A threonine in a loop near the target's N-terminus marks this site, offering its backbone as a hydrogen-bond partner to the antibody's CDR-H3. The target is a Methanomicrobiales redox protein, a regulator of disulfide bond formation, and the binder is an antibody Fv.

Target: MRGADETIPDFSDLTCTNLMIRLKMLLKKAPDGTPVVCYVRRDQKDTVETPFSRSGYEVKVHKADTNRYRVSLTKCEEEPDL

Starting Fv: VH: QVQLVQSGAEVKKPGSSVKVSCKASGGSINRFALSWVRQAPGQGLEWMGWIIPALRVDNYAQKFQGRVIITADESSNTAYMELNSLKSEDTAVYYCAKHRYSQIIGGVVYEWTGMDIWGQGTMVTVSS VL: DIVLTQTPLSLPVSLGDQASISCRSSQSLLRRKRNTYLHWYLQKPGQSPKLLIYKVSDRFSGVPDRFSGSGSGTDFTLKISRVEAEDLGVYFCSQSYGATRYTFGAGTKLELK

The predicted pose of the binder on its target:
Amino acid sequence: MRGADETIPDFSDLTCTNLMIRLKMLLKKAPDGTPVVCYVRRDQKDTVETPFSRSGYEVKVHKADTNRYRVSLTKCEEEPDL
Amino acid sequence: QVQLVQSGAEVKKPGSSVKVSCKASGGSINRFALSWVRQAPGQGLEWMGWIIPALRVDNYAQKFQGRVIITADESSNTAYMELNSLKSEDTAVYYCAKHRYSQIIGGVVYEWTGMDIWGQGTMVTVSS
Amino acid sequence: DIVLTQTPLSLPVSLGDQASISCRSSQSLLRRKRNTYLHWYLQKPGQSPKLLIYKVSDRFSGVPDRFSGSGSGTDFTLKISRVEAEDLGVYFCSQSYGATRYTFGAGTKLELK
């Protein structure tokens, strides 16, 4: 499938700073262990993959079309607060 | 109402692979997540993994990582579970089950609320 | 992985009895500002599992009000106020905290004396 997917947001037009802000906001709100999925540009791919992998996220990246990658970010479950 | 119909029973030799199908009707597989759960004879339930076709993501239990592949085919409205390198311990009934969740916002699924529709199960027997 | 321990493993009853099934989690399922994703299923003989209770205490559609769930943290209970013949089978608790760590209890067989 090419072009916009109504379910999966396309962040490929964001700056790297705005991309990271959007992803951190979504991850903060997401239930633990639920993937956050978006489209990014090729040059955004490493900006997302490396920092989140180092921070304990499972990061999956799949090429979607010529210019876009589908990125899935899942926070590994932490111990309960209580 | 969604219904899930699975492929028929299989008898396999150790070291081979099996691919079980799960055809949905009454709704599109792009509208929900599907898990595969197995049950060895006389035993409890064991979760293997899920797929969210609309988001094109999957997730596997660590025990099965590297041996199980879960896929979905939108055109046939069918999900598949392939289990490789079969052992006698893999003898079980394999179920597909639809997850229930309250919403999808910005590529995130919220409020997972259990598996509400189950397939009829597929018996896979692994014997020499 | 989070281990769910059910007791008893077998529960013989007479029709009309009250039944109580325990599910204990190896880790607290409490999370700050979040639901507890602890569910109950019934598997009748020869059938697939069916969802009864989700999120500790919410009855799934079509489930009679004689079924109730309760609990918090590590200790959860399913109660059946008056057991009927169609209630016989194996009850499983399940947790799905984090969507990536689904586990089931070993099951409790509800059977006639």

Every structure and binding outcome here is a prediction, with no experiment behind it. Numbering is sequential along each chain. Binder residues carry VH or VL, and unprefixed residues belong to the target.

## Candidate 1: VH V109S, VL Q27I and VL R101N

VH Val109 in CDR-H3 rests against Thr34, while neither VL residue makes a lasting contact. Together, these substitutions sharply lower predicted affinity. No reliable pose emerges. Losing the valine's nonpolar contact may contribute, but the three effects cannot be separated.

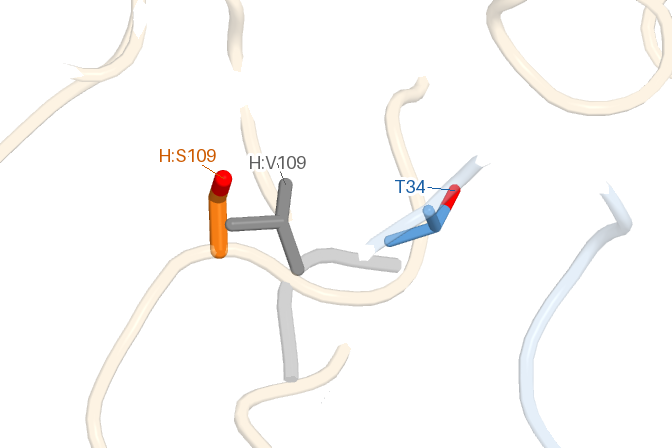
VH V109S beside Thr34, with the old side chain gray, the new one orange and target residues blue. These views use one predicted model apiece and draw its polar contacts as dashes; the text goes by what most predictions agree on, which may be fewer bonds.

## Candidate 2: VH R56Y

VH Arg56 in CDR-H2 lies against Arg70 and makes a backbone hydrogen bond with it, bringing two positive charges together. Predicted affinity turns out higher, and this becomes the running best. The tyrosine contacts both Ile8 and Arg70, probably adding nonpolar packing while relieving repulsion.

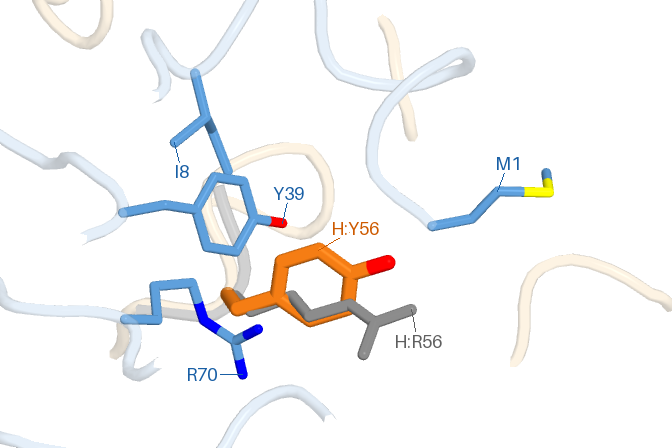
VH R56Y with Met1, Ile8, Tyr39 and Arg70.

## Candidate 3: VH W112T

VH Trp112 in CDR-H3 only grazes Thr34. Threonine pushes modelled binding downward. The complex cannot be placed with confidence, so the explanation is tentative: the large indole may support the loop's shape.

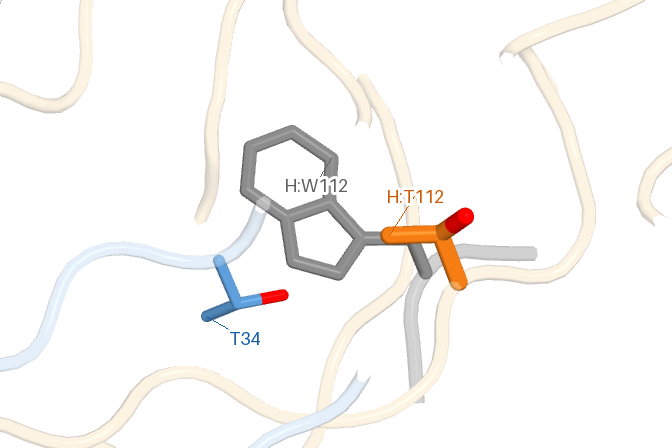
VH W112T beside Thr34.

## Candidate 4: VH N30R, VH Y101H and VL T100R

None of the three old residues holds a steady target contact in the running best. The substitutions yield a binder expected to grip more firmly, and all are carried forward.

VL Arg100 meets Gly33 and forms a salt bridge with Glu58, VH Arg30 brushes Thr7, and VH His101 makes no lasting contact. Elsewhere, VH Gly106 gains a backbone hydrogen bond with Thr7, and VL Arg31 pairs with Asp32. Charge complementarity plausibly helps, although no single substitution can take the credit.

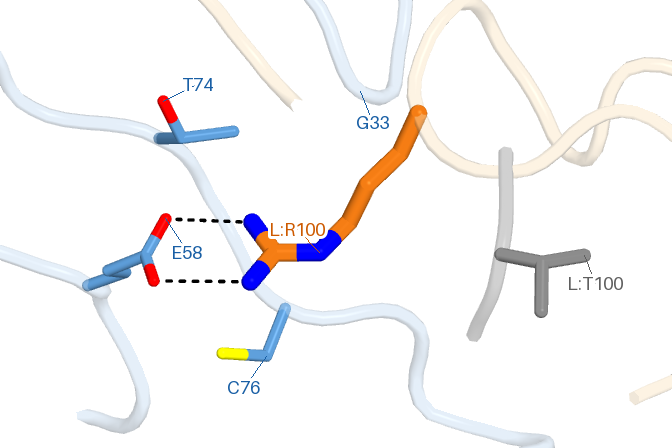
VL T100R with Gly33, Glu58, Thr74 and Cys76, the old binder laid onto the new pose.

## Candidate 5: VH L55I, VH Y56M and VH G106D

VH Leu55 touches Val37, VH Tyr56 touches Ile8 and Arg70, and VH Gly106 bonds to the backbone of Thr7. The variant is predicted to lose a great deal of affinity. It has no dependable pose, perhaps because CDR-H2 packing and CDR-H3 backbone pairing are disturbed at once.

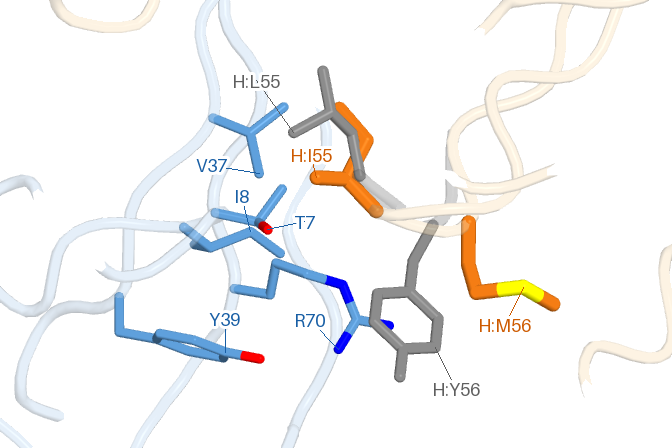
VH L55I and VH Y56M laid onto the earlier design's pose, with Thr7, Ile8, Val37, Tyr39 and Arg70.

## Candidate 6: VH Y56R

This reversion removes the tyrosine lying against Ile8 and Arg70. It leaves predicted affinity about unchanged, and the tyrosine stays. Arginine loses Ile8 and again sits near the like charge of Arg70, so the tyrosine's earlier advantage seems to depend on the surrounding sequence.

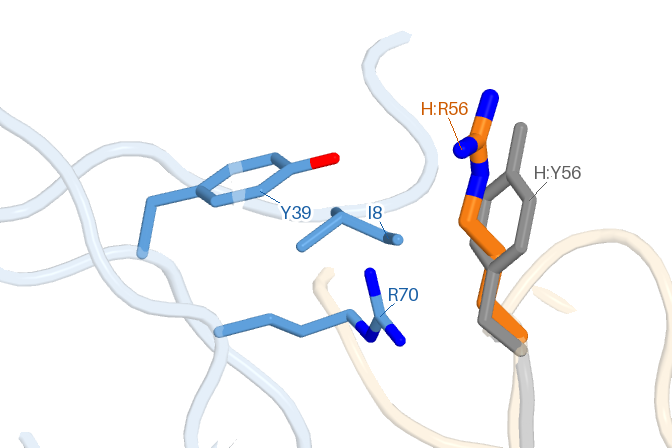
VH Y56R with Ile8, Tyr39 and Arg70.

## Candidate 7: VL D58N

VL Asp58 in CDR-L2 has no stable contact with the target. Computed affinity turns out much higher, making this the running best.

The asparagine makes no steady contact either, but the interface shifts. VH Leu55 reaches Thr7, VH Ile105 meets Asp5, and VH Gly106 adds a backbone hydrogen bond with Glu6, while VH contacts with Leu26, Pro35 and Lys60 are lost. Removing a negative charge may suit this acid-rich site, though no direct contact explains the gain.

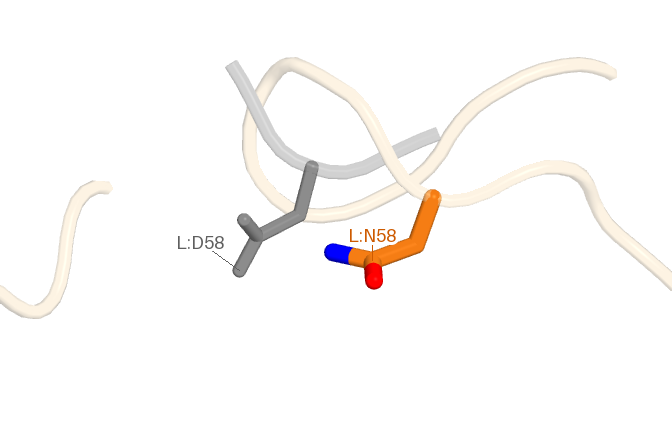
VL D58N, with no target residue close enough to be drawn.

## Candidate 8: VL A99L

VL Ala99 in CDR-L3 skims Asp32, Gly33 and Thr34. Leucine pushes predicted binding steeply downward. It makes only glancing contacts, while VH Val108 loses Val36 and VH Tyr110 loses Pro31. The added bulk may unseat the neighboring CDR-H3.

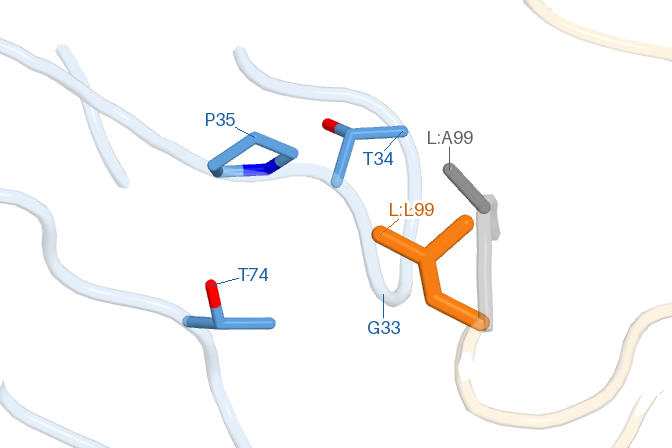
VL A99L with Gly33, Thr34, Pro35 and Thr74, the old binder laid onto the new pose.

## Candidate 9: VH L55V

VH Leu55 now nestles against Thr7, Ile8 and Val37. Valine yields a binder expected to grip far less firmly than the running best. It keeps Ile8 and Val37 but misses Thr7, and VH Gly106 loses its backbone bonds with Glu6 and Thr7. Leucine's reach probably helps hold this target loop against CDR-H3.

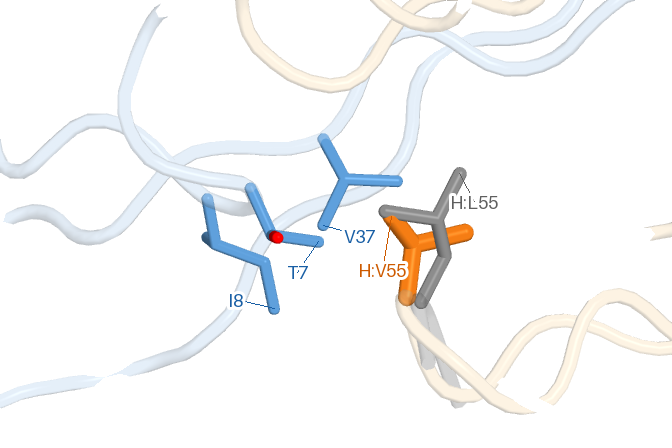
VH L55V with Thr7, Ile8 and Val37.

## Candidate 10: VH G106S

VH Gly106 pairs with the backbone of Glu6 and Thr7. The serine variant is predicted to lose affinity. Faint contacts replace those hydrogen bonds, suggesting that the pairing requires glycine's small size or conformational freedom.

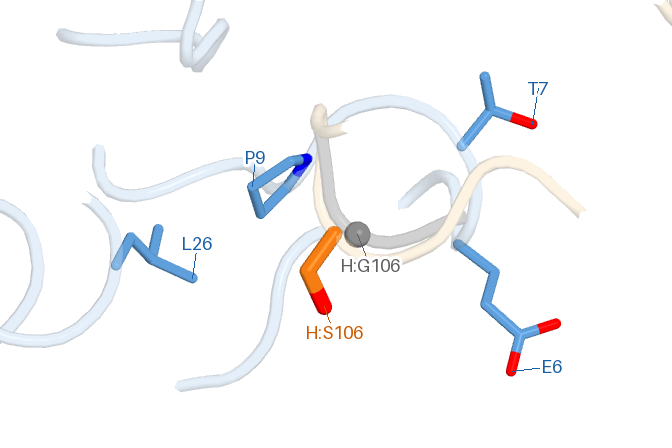
VH G106S with Glu6, Thr7, Pro9 and Leu26.

## Candidate 11: VH Y56R, VH G106F and VL A99G

VH Tyr56 contacts Ile8 and Arg70, VH Gly106 bonds with Glu6 and Thr7, and VL Ala99 skims Asp32 through Thr34. This combination greatly lowers modelled affinity. The phenylalanine finds Pro9, Phe11 and Leu26 but forfeits the backbone bonds, the arginine faces Arg70, and the new glycine just brushes Gly33. New hydrophobic packing apparently fails to offset the combined losses.

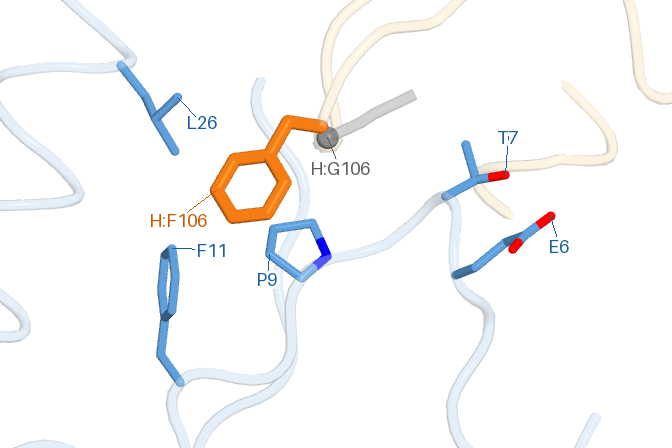
VH G106F with Glu6, Thr7, Pro9, Phe11 and Leu26.

## Candidate 12: VH Y56I

VH Tyr56 lies across Ile8 and Arg70. With isoleucine, predicted affinity turns out lower. Both contacts survive and a backbone hydrogen bond to Arg70 appears, but VH Leu55 loses Ile8 and VH Ile105 loses Asp5. The aromatic ring may position the surrounding interface better than a branched side chain does.

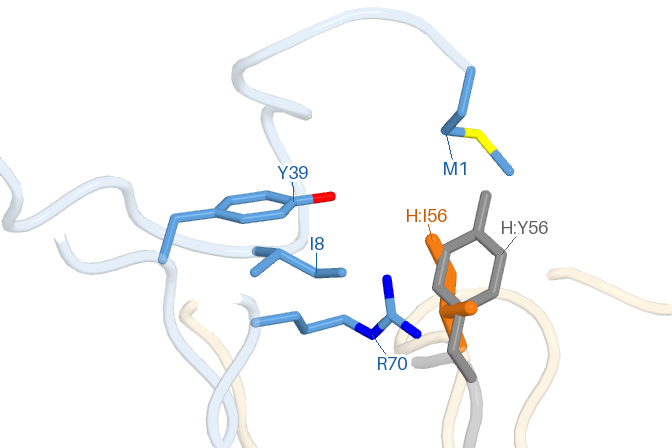
VH Y56I with Met1, Ile8, Tyr39 and Arg70.

## Candidate 13: VH Y56R

The tyrosine against Ile8 and Arg70 again reverts to arginine, now with VL Asn58 present. The substitution pushes computed binding downward. Arginine puts its charge near Arg70, and, as with isoleucine, VH Leu55 and VH Ile105 lose Ile8 and Asp5, respectively. Set beside candidate 6, this suggests that tyrosine matters more in the shifted interface.

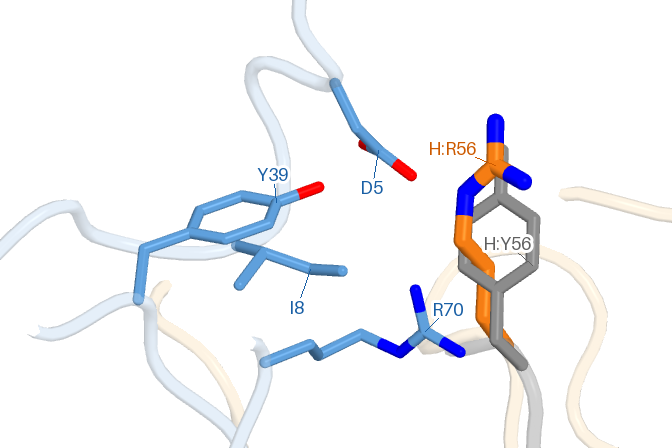
VH Y56R with Asp5, Ile8, Tyr39 and Arg70.

## Candidate 14: VL Y97R

VL Tyr97 in CDR-L3 leans on Glu78. Arginine yields a binder expected to grip about as firmly as the running best, and it is not adopted. It forms a salt bridge with Glu78, which may simply repay the lost ring contact and the cost of desolvating the charges.

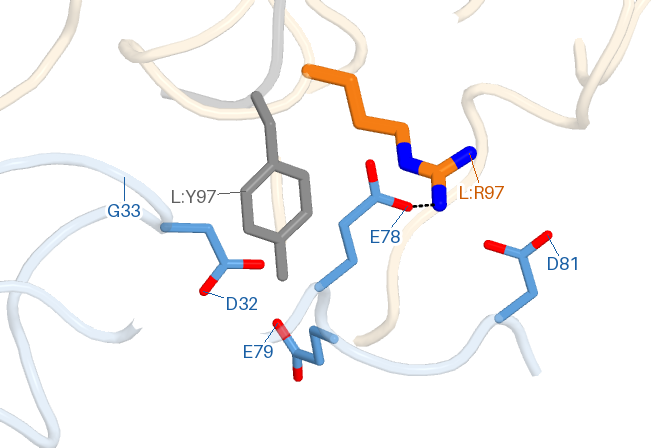
VL Y97R with Asp32, Gly33, Glu78, Glu79 and Asp81.

## Candidate 15: VH L55I

VH Leu55, in contact with Thr7, Ile8 and Val37, is exchanged for its isomer. The variant is predicted to lose much affinity. Like valine, isoleucine misses Thr7, and the bond from VH Gly106 to Thr7 disappears. Both replacements branch at the β-carbon, so shape seems to count for more than hydrophobicity alone.

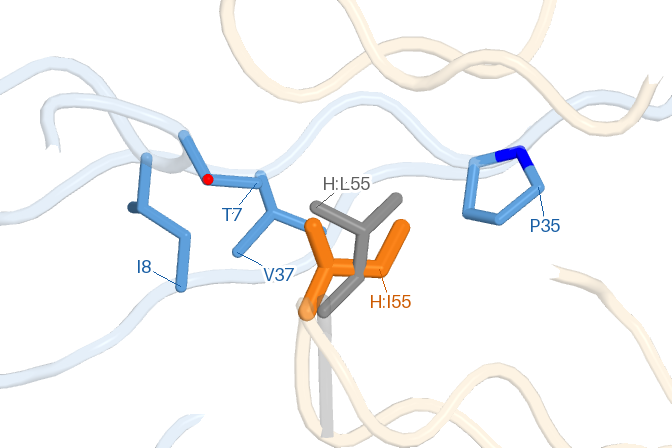
VH L55I with Thr7, Ile8, Pro35 and Val37.

## Candidate 16: VL Q27N, VL R32Y and VL A99V

VL Gln27 grazes Pro80, VL Arg32 forms a salt bridge with Asp32, and VL Ala99 skims Asp32 through Thr34. These substitutions lower predicted affinity severely. The asparagine has no steady partner, the tyrosine only brushes Asp81, and the valine presses on Thr34. VL Arg34 takes over the bridge to Asp32, but VH Tyr110 loses Pro31, as in candidate 8. Crowding at VL position 99 is plausible, though not isolated here.

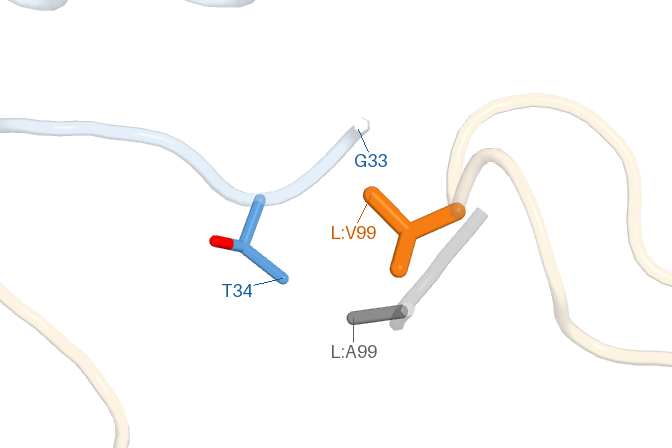
VL A99V with Gly33 and Thr34.

## What the target asks of a binder

The best design overall is candidate 7, predicted to bind far better than the starting Fv. It carries VH N30R, VH R56Y, VH Y101H, VL D58N and VL T100R.

Final Fv: VH: QVQLVQSGAEVKKPGSSVKVSCKASGGSIRRFALSWVRQAPGQGLEWMGWIIPALYVDNYAQKFQGRVIITADESSNTAYMELNSLKSEDTAVYYCAKHRHSQIIGGVVYEWTGMDIWGQGTMVTVSS VL: DIVLTQTPLSLPVSLGDQASISCRSSQSLLRRKRNTYLHWYLQKPGQSPKLLIYKVSNRFSGVPDRFSGSGSGTDFTLKISRVEAEDLGVYFCSQSYGARRYTFGAGTKLELK

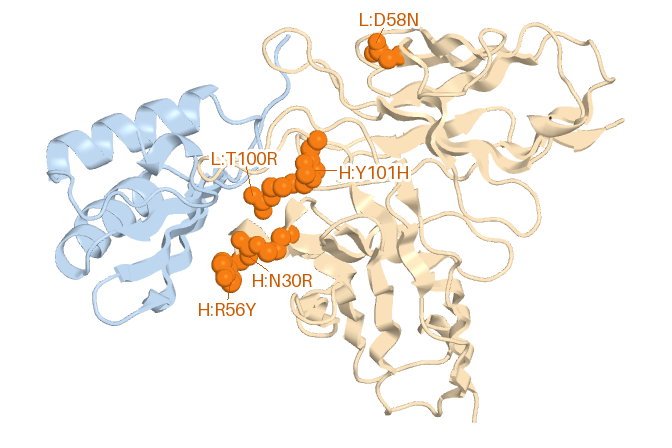
The whole final complex, with the target pale blue, the binder pale orange and side chains that differ from the start as orange spheres.

The predictions favor an interface built on backbone pairing, with VH Gly106 bonding to Glu6 and Thr7, and VH Gly107 to Thr7 and Val37. Beside this pairing they prefer leucine at VH position 55 and, less decisively, tyrosine at VH position 56. VH Trp50, VH Val108, VH Tyr110 and VH Trp112 supply nonpolar and aromatic cover along the stretch from Lys29 to Val36.

In VL, the favored design keeps a small alanine at position 99 and a neutral asparagine at position 58. VL Arg32 pairs with Asp32, while VL Arg100 lies against Gly33 and Thr74, without its earlier bridge to Glu58. Either tyrosine or arginine serves at VL position 97. The changes to avoid, by these predictions, are a side chain at VH position 106, β-branching at VH position 55, a small replacement for VH Trp112 and added bulk at VL position 99.